# Editing a minibinder against a Bacillus DUF2247 family protein

The starting design is an 87-residue helical minibinder that lays its second and third helices against a mostly helical patch on its target, a DUF2247 family protein from Bacillus. All structures and binding effects described here are computed, not measured in a laboratory.

Target: MLNLKDLKKEDINYNWKTIYIGIEERFFNISVLTDYAIELLEKGEESPLINDLAWDVSEDNIFNLMSEIKKQFFPDFEKDNPEWQREYRKLRYVYLSKVRGNTNDKRELLNKIASFYDSFGYPEDMVSLINYMPQKLFSTQESLLENFNTFLEEERIYLKN

Starting design: VEERWAEIQALYEEVLGIIEAQAEGDEEARRKAEELEQAMRRADRLFRLNIRLGGDLEELERRMQKFERKLERKRERWRERERRRRQ

Predicted structure:
């Protein structure tokens, strides 16, 4: 699970859409709503919704609060919007960067990359990173890790534009 | 309002102690203790923010009371859990 500190560490900007999508795509725990609401209050942005998110998020009311966020800030925003994929790629980048930074063993890292692939719908752009997939060229543990480092650098460049 | 906040902090410490007493070999209790600690840090940050900015004291009191009720429910839940474990 990610938190807002993880995004800040990677110098990734975030807004309500980032938070909403992160919860829907299961990158964030619902406590991230409270963290974001407190940041907004500290910047002087206040509303009944922001106060409820700051003080009063629970598993019992999370669906209603998420609906209110969507209704107030982006009522017509759906998964078929290209911006949804862009936010997903931000969160994936931060997640995989965190996994790389926290995993010293190369075999373990490759296993965690494959576990992400399995858990997040077999993203087609990650096939060349997956240690259990047949590869057309000379594939070693080191070559897969080099592919992974290249993948993350390409994502970083894409997200900075 | 600060007196009431100190009472809420004392309640938090009581509830945390009850959960932590059950945390040995119990991943759920350990996780819930960590969640409660984080919730209290957030609530304290909110309390201080409201005092510093001179916010609506009536609204702050309502939010504090609601948070206190959440702590009281957790205290009862975890005391009941403790009683069942002893039997």
């Amino acid at each position: 699970m990610l938190n807002l500190k993880d995004l800040k560490k990677e110098d990734i900007n975030y807004n309500w859409k980032t938070i909403y999508i992160g919860i829907e795509e299961r990158f964030f725990n619902i406590s991230v709503l409270t963290d974001y609401a407190i940041e907004l209050l500290e910047k002087g942005e206040e509303s009944p919704l922001i106060n409820d998110l700051a003080w009063d998020v629970s598993e019992d009311n999370i669906f209603n609060l998420m609906s209110e966020i969507k209704k107030q800030f982006f009522p017509d925003f759906e998964k078929d919007n290209p911006e949804w994929q862009r936010e997903y790629r931000k969160l994936r980048y931060v997640y995989l960067s965190k996994v790389r930074g926290n995993t010293n063993d190369k075999r373990e890292l490759l296993n965690k990359i494959a576990s992400f692939y399995d858990s997040f719908g077999y993203p087609e752009d990650m096939v060349s990173l997956i240690n259990y997939m047949p590869q057309k060229l000379f594939s070693t543990q080191e070559s897969l890790l080099e592919n992974f480092n290249t993948f993350l650098e390409e994502e970083r460049i894409y997200l900075k534009n | 309002v600060e007196e009431r906040w100190a009472e809420i902090q004392a309640l938090y410490e009581e509830v945390l102690g009850i959960i932590e007493a059950q945390a040995e070999g119990d991943e759920e209790a350990r996780r819930k203790a960590e969640e409660l600690e984080q919730a209290m840090r957030r609530a304290d940050r909110l309390f201080r923010l409201n005092i510093r900015l001179g916010g609506d004291l009536e609204e702050l009191e309502r939010r504090m009371q609601k948070f206190e009720r959440k702590l009281e429910r957790k205290r009862e839940r975890w005391r009941e859990r403790e009683r069942r474990r002893r039997q």

From binder helix 2, Leu46 and Leu49 cover a hydrophobic strip, while Arg42 and Arg45 pair with target Asp35 and Glu42. From helix 3, Leu60 rests on target Trp55, Arg63 pairs with target Asp52, and Lys66 and Lys70 reach target Asp56.

Each edit is made to the best binder so far, called the reference, and judged against it.

## Histidine in place of Lys66

Lys66 lies against target Asp56 and forms a salt bridge with it. How does histidine compare? The edit is predicted to be neutral and is not kept. His66 hydrogen-bonds to the same aspartate, suggesting that a full positive charge is optional here.

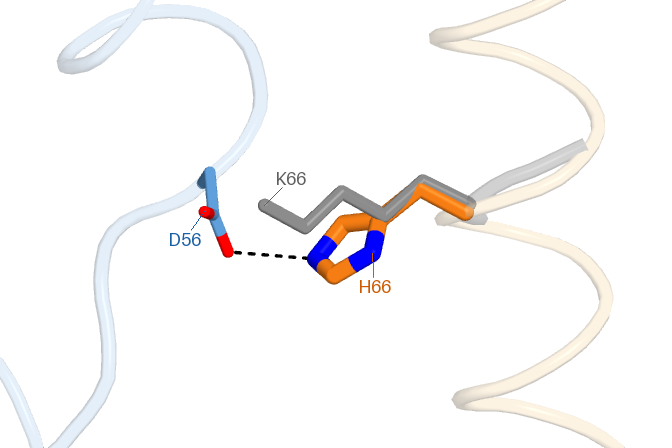
Binder Lys66 (gray) and its histidine replacement (orange) appear with target Asp56 (blue). In every panel, a dashed line is a polar contact in that particular model; a bond that most other predictions lack is treated as absent in the text.

## Tyrosine in place of Arg42

Arg42 leans on target Thr34 and Ile38 while pairing with target Asp35. What does tyrosine do here? The design underperforms in silico. It has no reliable modelled pose, but a neutral ring cannot supply the salt bridge, which may explain the loss.

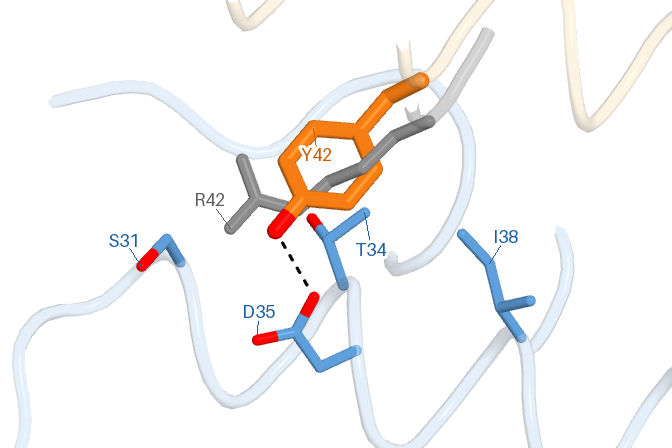
Tyrosine replaces binder Arg42 near target Ser31, Thr34, Asp35 and Ile38.

## Arginine in place of Lys66

What if arginine takes over this lysine's pairing with target Asp56? The design scores level with the reference, which stays. Arg66 preserves the packing and salt bridge, and binder Arg63 now pairs with that aspartate too, apparently adding little.

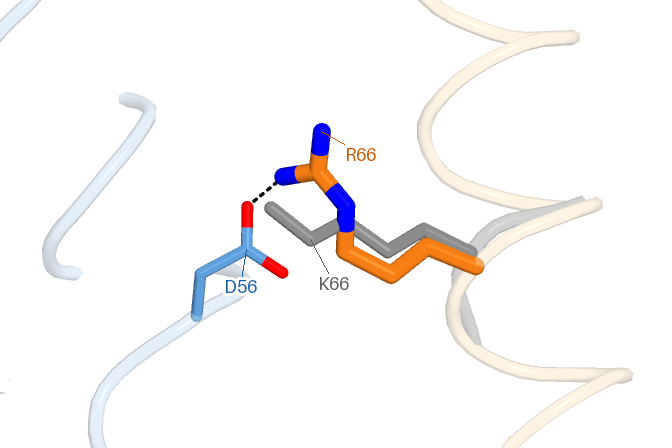
Arginine replaces binder Lys66 beside target Asp56.

## Phenylalanine in place of Leu49

Leu49 nestles against target Leu41 and Glu42. How does an aromatic side chain fare? The edit is predicted to be deleterious. No dependable pose emerges, so crowding by the larger, rigid ring is only a possible cause.

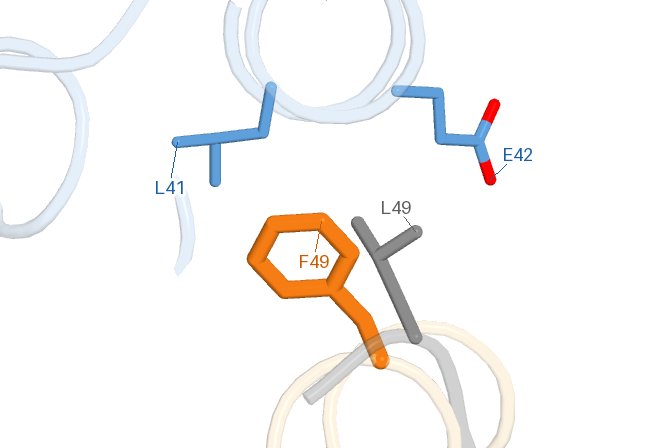
Phenylalanine replaces binder Leu49 near target Leu41 and Glu42.

## Valine in place of Ala43

Ala43, on helix 2, only grazes target Trp55. Does a larger side chain matter? The predicted effect is neutral, and alanine stays. Val43 and binder Met64 both settle against the tryptophan, so extra contact alone need not improve a design.

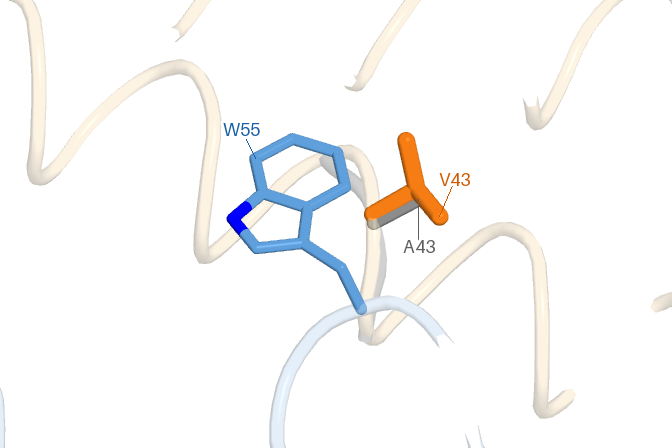
Valine replaces binder Ala43 beside target Trp55.

## Asparagine in place of Leu53

Leu53, late in helix 2, makes no lasting contact with the target. What happens when it turns polar? The design outperforms the reference in silico and takes its place. Asn53 has no consistent partner either, so the contacts do not explain the gain.

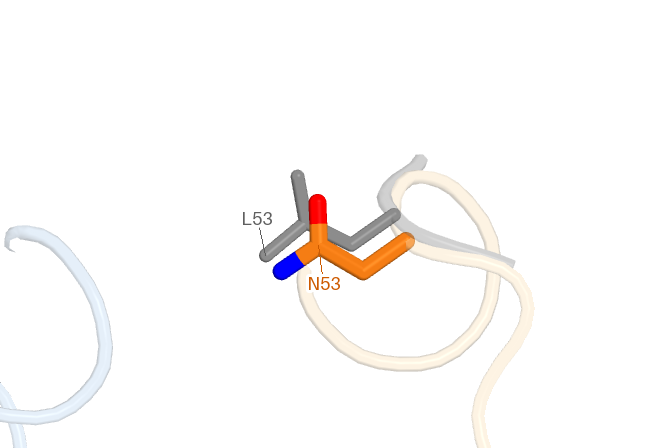
Asparagine replaces binder Leu53, with no target residue close enough to draw.

## Tyrosine in place of Arg63

Arg63 forms a salt bridge with target Asp52 and lies against target Trp55. How does tyrosine handle these roles? The design scores below the reference. Tyr63 still meets the tryptophan, but the salt bridge becomes a hydrogen bond, and binder Lys66 loses its packing against target Asp56. Positive charge probably matters at position 63.

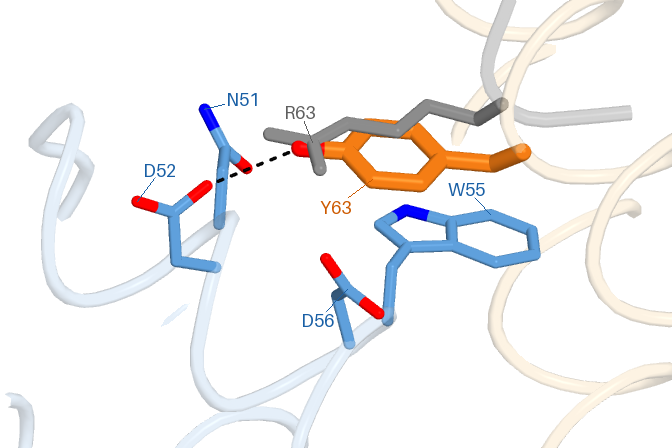
Tyrosine replaces binder Arg63 among target Asn51, Asp52, Trp55 and Asp56.

## Histidine in place of Lys66, with Asn53 present

Lys66 still touches and pairs with target Asp56. What does histidine do in this reference? It is again predicted to be neutral, and lysine stays. As before, a hydrogen bond to the aspartate seems an adequate substitute.

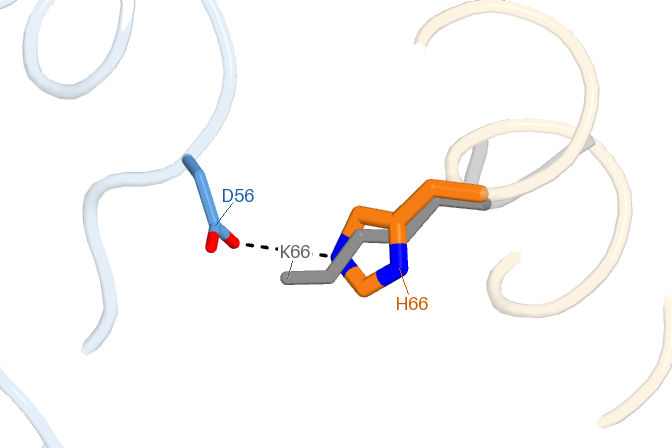
Histidine replaces binder Lys66 next to target Asp56.

## Methionine in place of Gly55

Gly55 sits in the loop between binder helices 2 and 3, without a regular target partner. What comes of giving it a side chain? The design scores far above the reference, and the edit is carried forward.

Met55 rests against target Asn51. Binder Asn50 gains hydrogen bonds to target Asn51 and Trp55, and binder Arg52 bonds to the backbone of target Leu41, while binder Leu60 leaves the tryptophan. The benefit plausibly comes from both the new packing and the reseating of nearby residues.

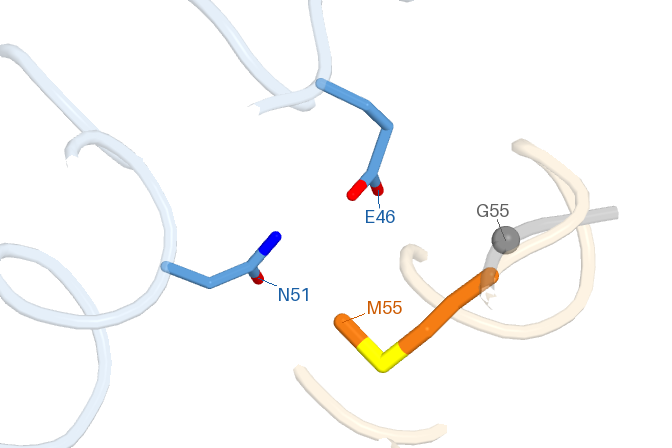
Methionine replaces binder Gly55 near target Glu46 and Asn51, with the old binder laid onto the new pose.

## Histidine in place of Leu49

Leu49 still sits against target Leu41 and Glu42. How does a polar ring compare? The edit is predicted to be strongly deleterious. His49 touches target Leu41 and hydrogen-bonds to target Glu46, but binder Arg52 loses its hydrogen bonds to the target backbone at Leu41 and Glu42, as does binder Asn53 at Leu41. Since phenylalanine also falls short, leucine's shape likely suits this spot and keeps its neighbours within bonding reach.

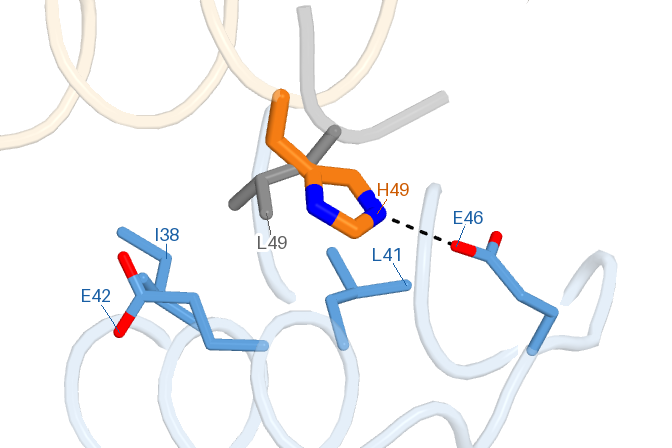
Histidine replaces binder Leu49 among target Ile38, Leu41, Glu42 and Glu46.

## Glycine in place of Asn50

Asn50, on helix 2, hydrogen-bonds to target Glu46, Asn51 and Trp55. What follows from removing its side chain? The design underperforms in silico. Gly50 holds no stable contact and the pose shifts. Binder Met55 reaches target Trp55, but binder Arg52 and Asn53 release the backbone of target Leu41, and Asn53 also loses target Glu46. Asn50 appears to hold this polar network in register.

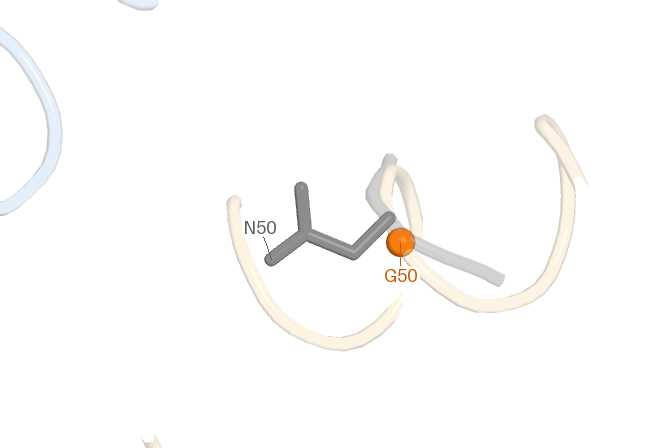
Glycine replaces binder Asn50, with the old binder laid onto the new pose and no target residue close enough to draw.

## Lysine in place of Met55

Met55 reaches from the loop to target Asn51. What about a similarly long but charged side chain? The design scores below the reference. Lys55 merely brushes target Glu46. Binder Leu60 returns to target Trp55, and the hydrogen bonds that binder Asn50 and Arg52 gained with methionine disappear. Length alone seems insufficient to seat the loop.

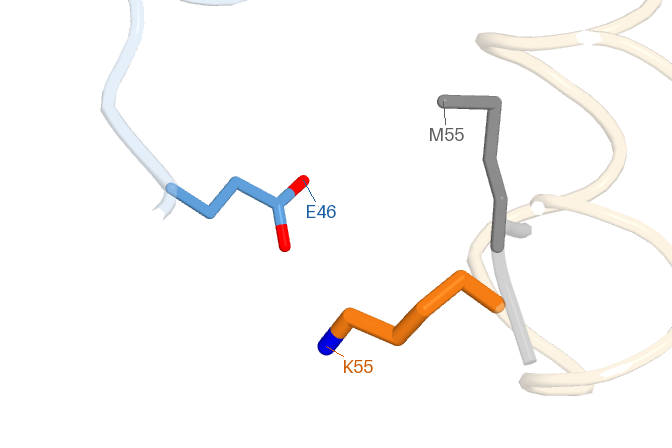
Lysine replaces binder Met55 near target Glu46, with the old binder laid onto the new pose.

## Valine in place of Leu46

Leu46 sits among target Ile38, Ala54 and Trp55. What does shortening it do? The edit is predicted to be beneficial and joins the reference. Val46 keeps the same partners, and binder Phe47 now meets target Trp55. The compact side chain may let helix 2 fit more closely.

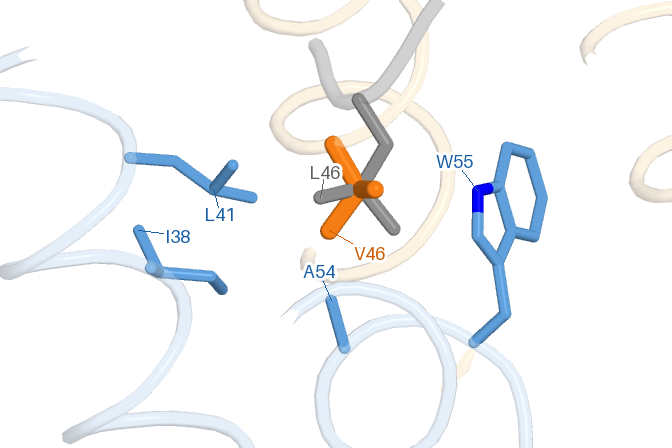
Valine replaces binder Leu46 among target Ile38, Leu41, Ala54 and Trp55.

## Arginine in place of Lys70

Lys70, on helix 3, forms a salt bridge with target Asp56. Does the kind of positive group matter? The design scores about level, and lysine stays. Arg70 keeps the bridge and adds a hydrogen bond to the backbone of target Trp55, with no evident benefit.

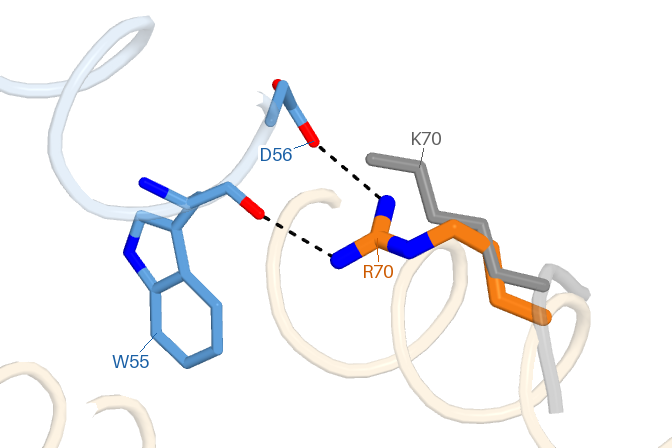
Arginine replaces binder Lys70 near target Trp55 and Asp56.

## Asparagine in place of Lys70

What if a short, neutral amide replaces this partner of target Asp56? The edit is predicted to be neutral and is not kept. Asn70 makes no persistent contact, so the bridge looks dispensable, perhaps because binder Lys66 already pairs with that aspartate.

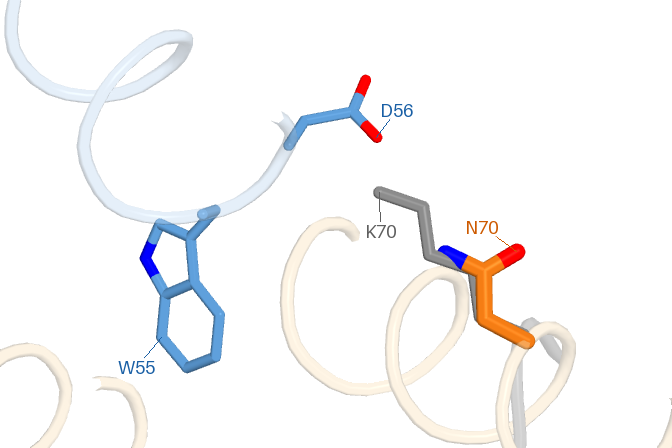
Asparagine replaces binder Lys70 near target Trp55 and Asp56.

## Tryptophan in place of Val46

Val46 contacts target Ile38, Ala54 and Trp55. How does a broad aromatic ring fare on this hydrophobic patch? The design scores far below the reference. Its pose is too uncertain to read, but overcrowding would fit with valine's advantage over leucine.

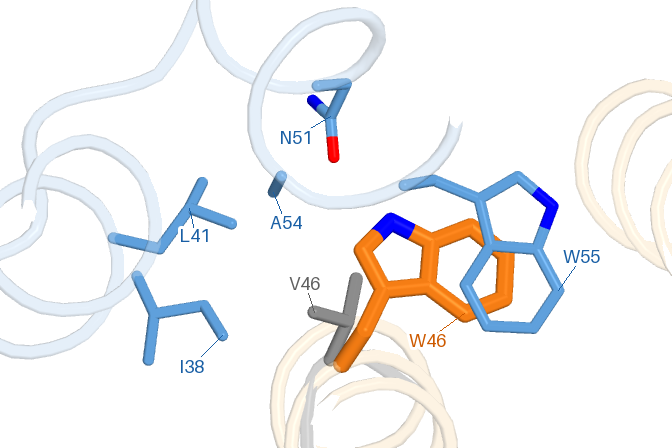
Tryptophan replaces binder Val46 among target Ile38, Leu41, Asn51, Ala54 and Trp55.

## Methionine in place of Ile51

Ile51, on helix 2, has no sustained target contact. Does a more flexible side chain change anything? The design scores about the same as the reference, which stands. Met51 also finds no regular partner, probably explaining the tolerance.

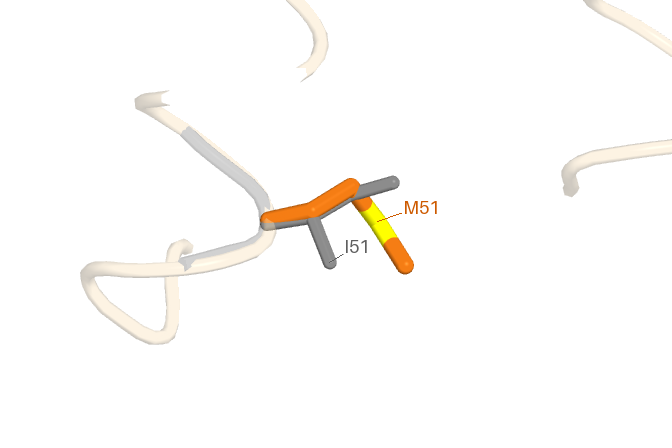
Methionine replaces binder Ile51, with no target residue close enough to draw.

## Tyrosine in place of Glu2

Glu2, at the start of helix 1, does not steadily engage the target. What does trading its charge for a ring do? The predicted effect is neutral, and glutamate stays. Tyr2 likewise appears to lie outside the interface.

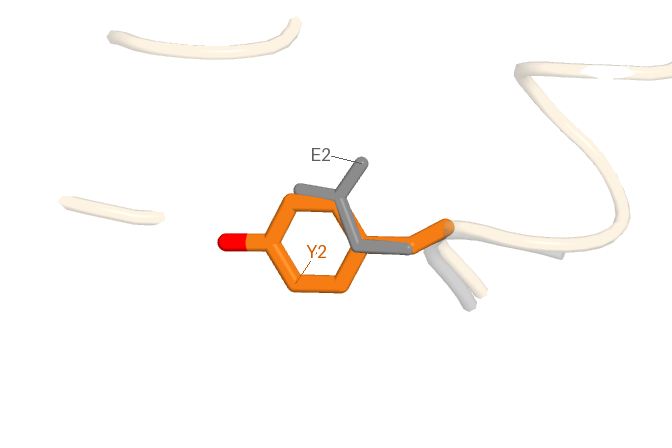
Tyrosine replaces binder Glu2, with no target residue close enough to draw.

## The resulting design and what the target wants

The best design carries valine in place of Leu46, asparagine in place of Leu53 and methionine in place of Gly55. It scores far above the start, and its interface is confidently predicted.

Final design: VEERWAEIQALYEEVLGIIEAQAEGDEEARRKAEELEQAMRRADRVFRLNIRNGMDLEELERRMQKFERKLERKRERWRERERRRRQ

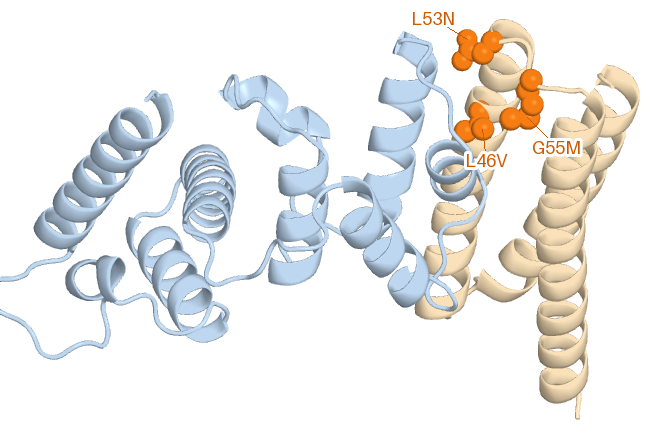
The final complex shows the target in pale blue and the binder in pale orange, with side chains that differ from the start as orange spheres.

The predictions favor modestly sized aliphatic side chains at the centre: valine at binder position 46 against target Ile38, Ala54 and Trp55, and leucine at 49 against target Leu41 and Glu42. Binder Trp5, Phe47, Arg63 and Phe67 further enclose the target's tryptophan.

Beside this core, they favor methionine at binder position 55 against target Asn51, and asparagine at 50 hydrogen-bonding to target Asn51 and Trp55. Asparagine is also preferred to leucine at 53; in the final model it bonds to target Glu46 and joins binder Arg52 in holding the target's backbone.

At the acidic rim, they favor arginine at binder positions 42 and 63, facing target Asp35 and Asp52, whereas charge at either 66 or 70 appears optional. The choices predicted to harm binding are tyrosine at 42 or 63, tryptophan at 46, phenylalanine or histidine at 49, glycine at 50 and lysine at 55.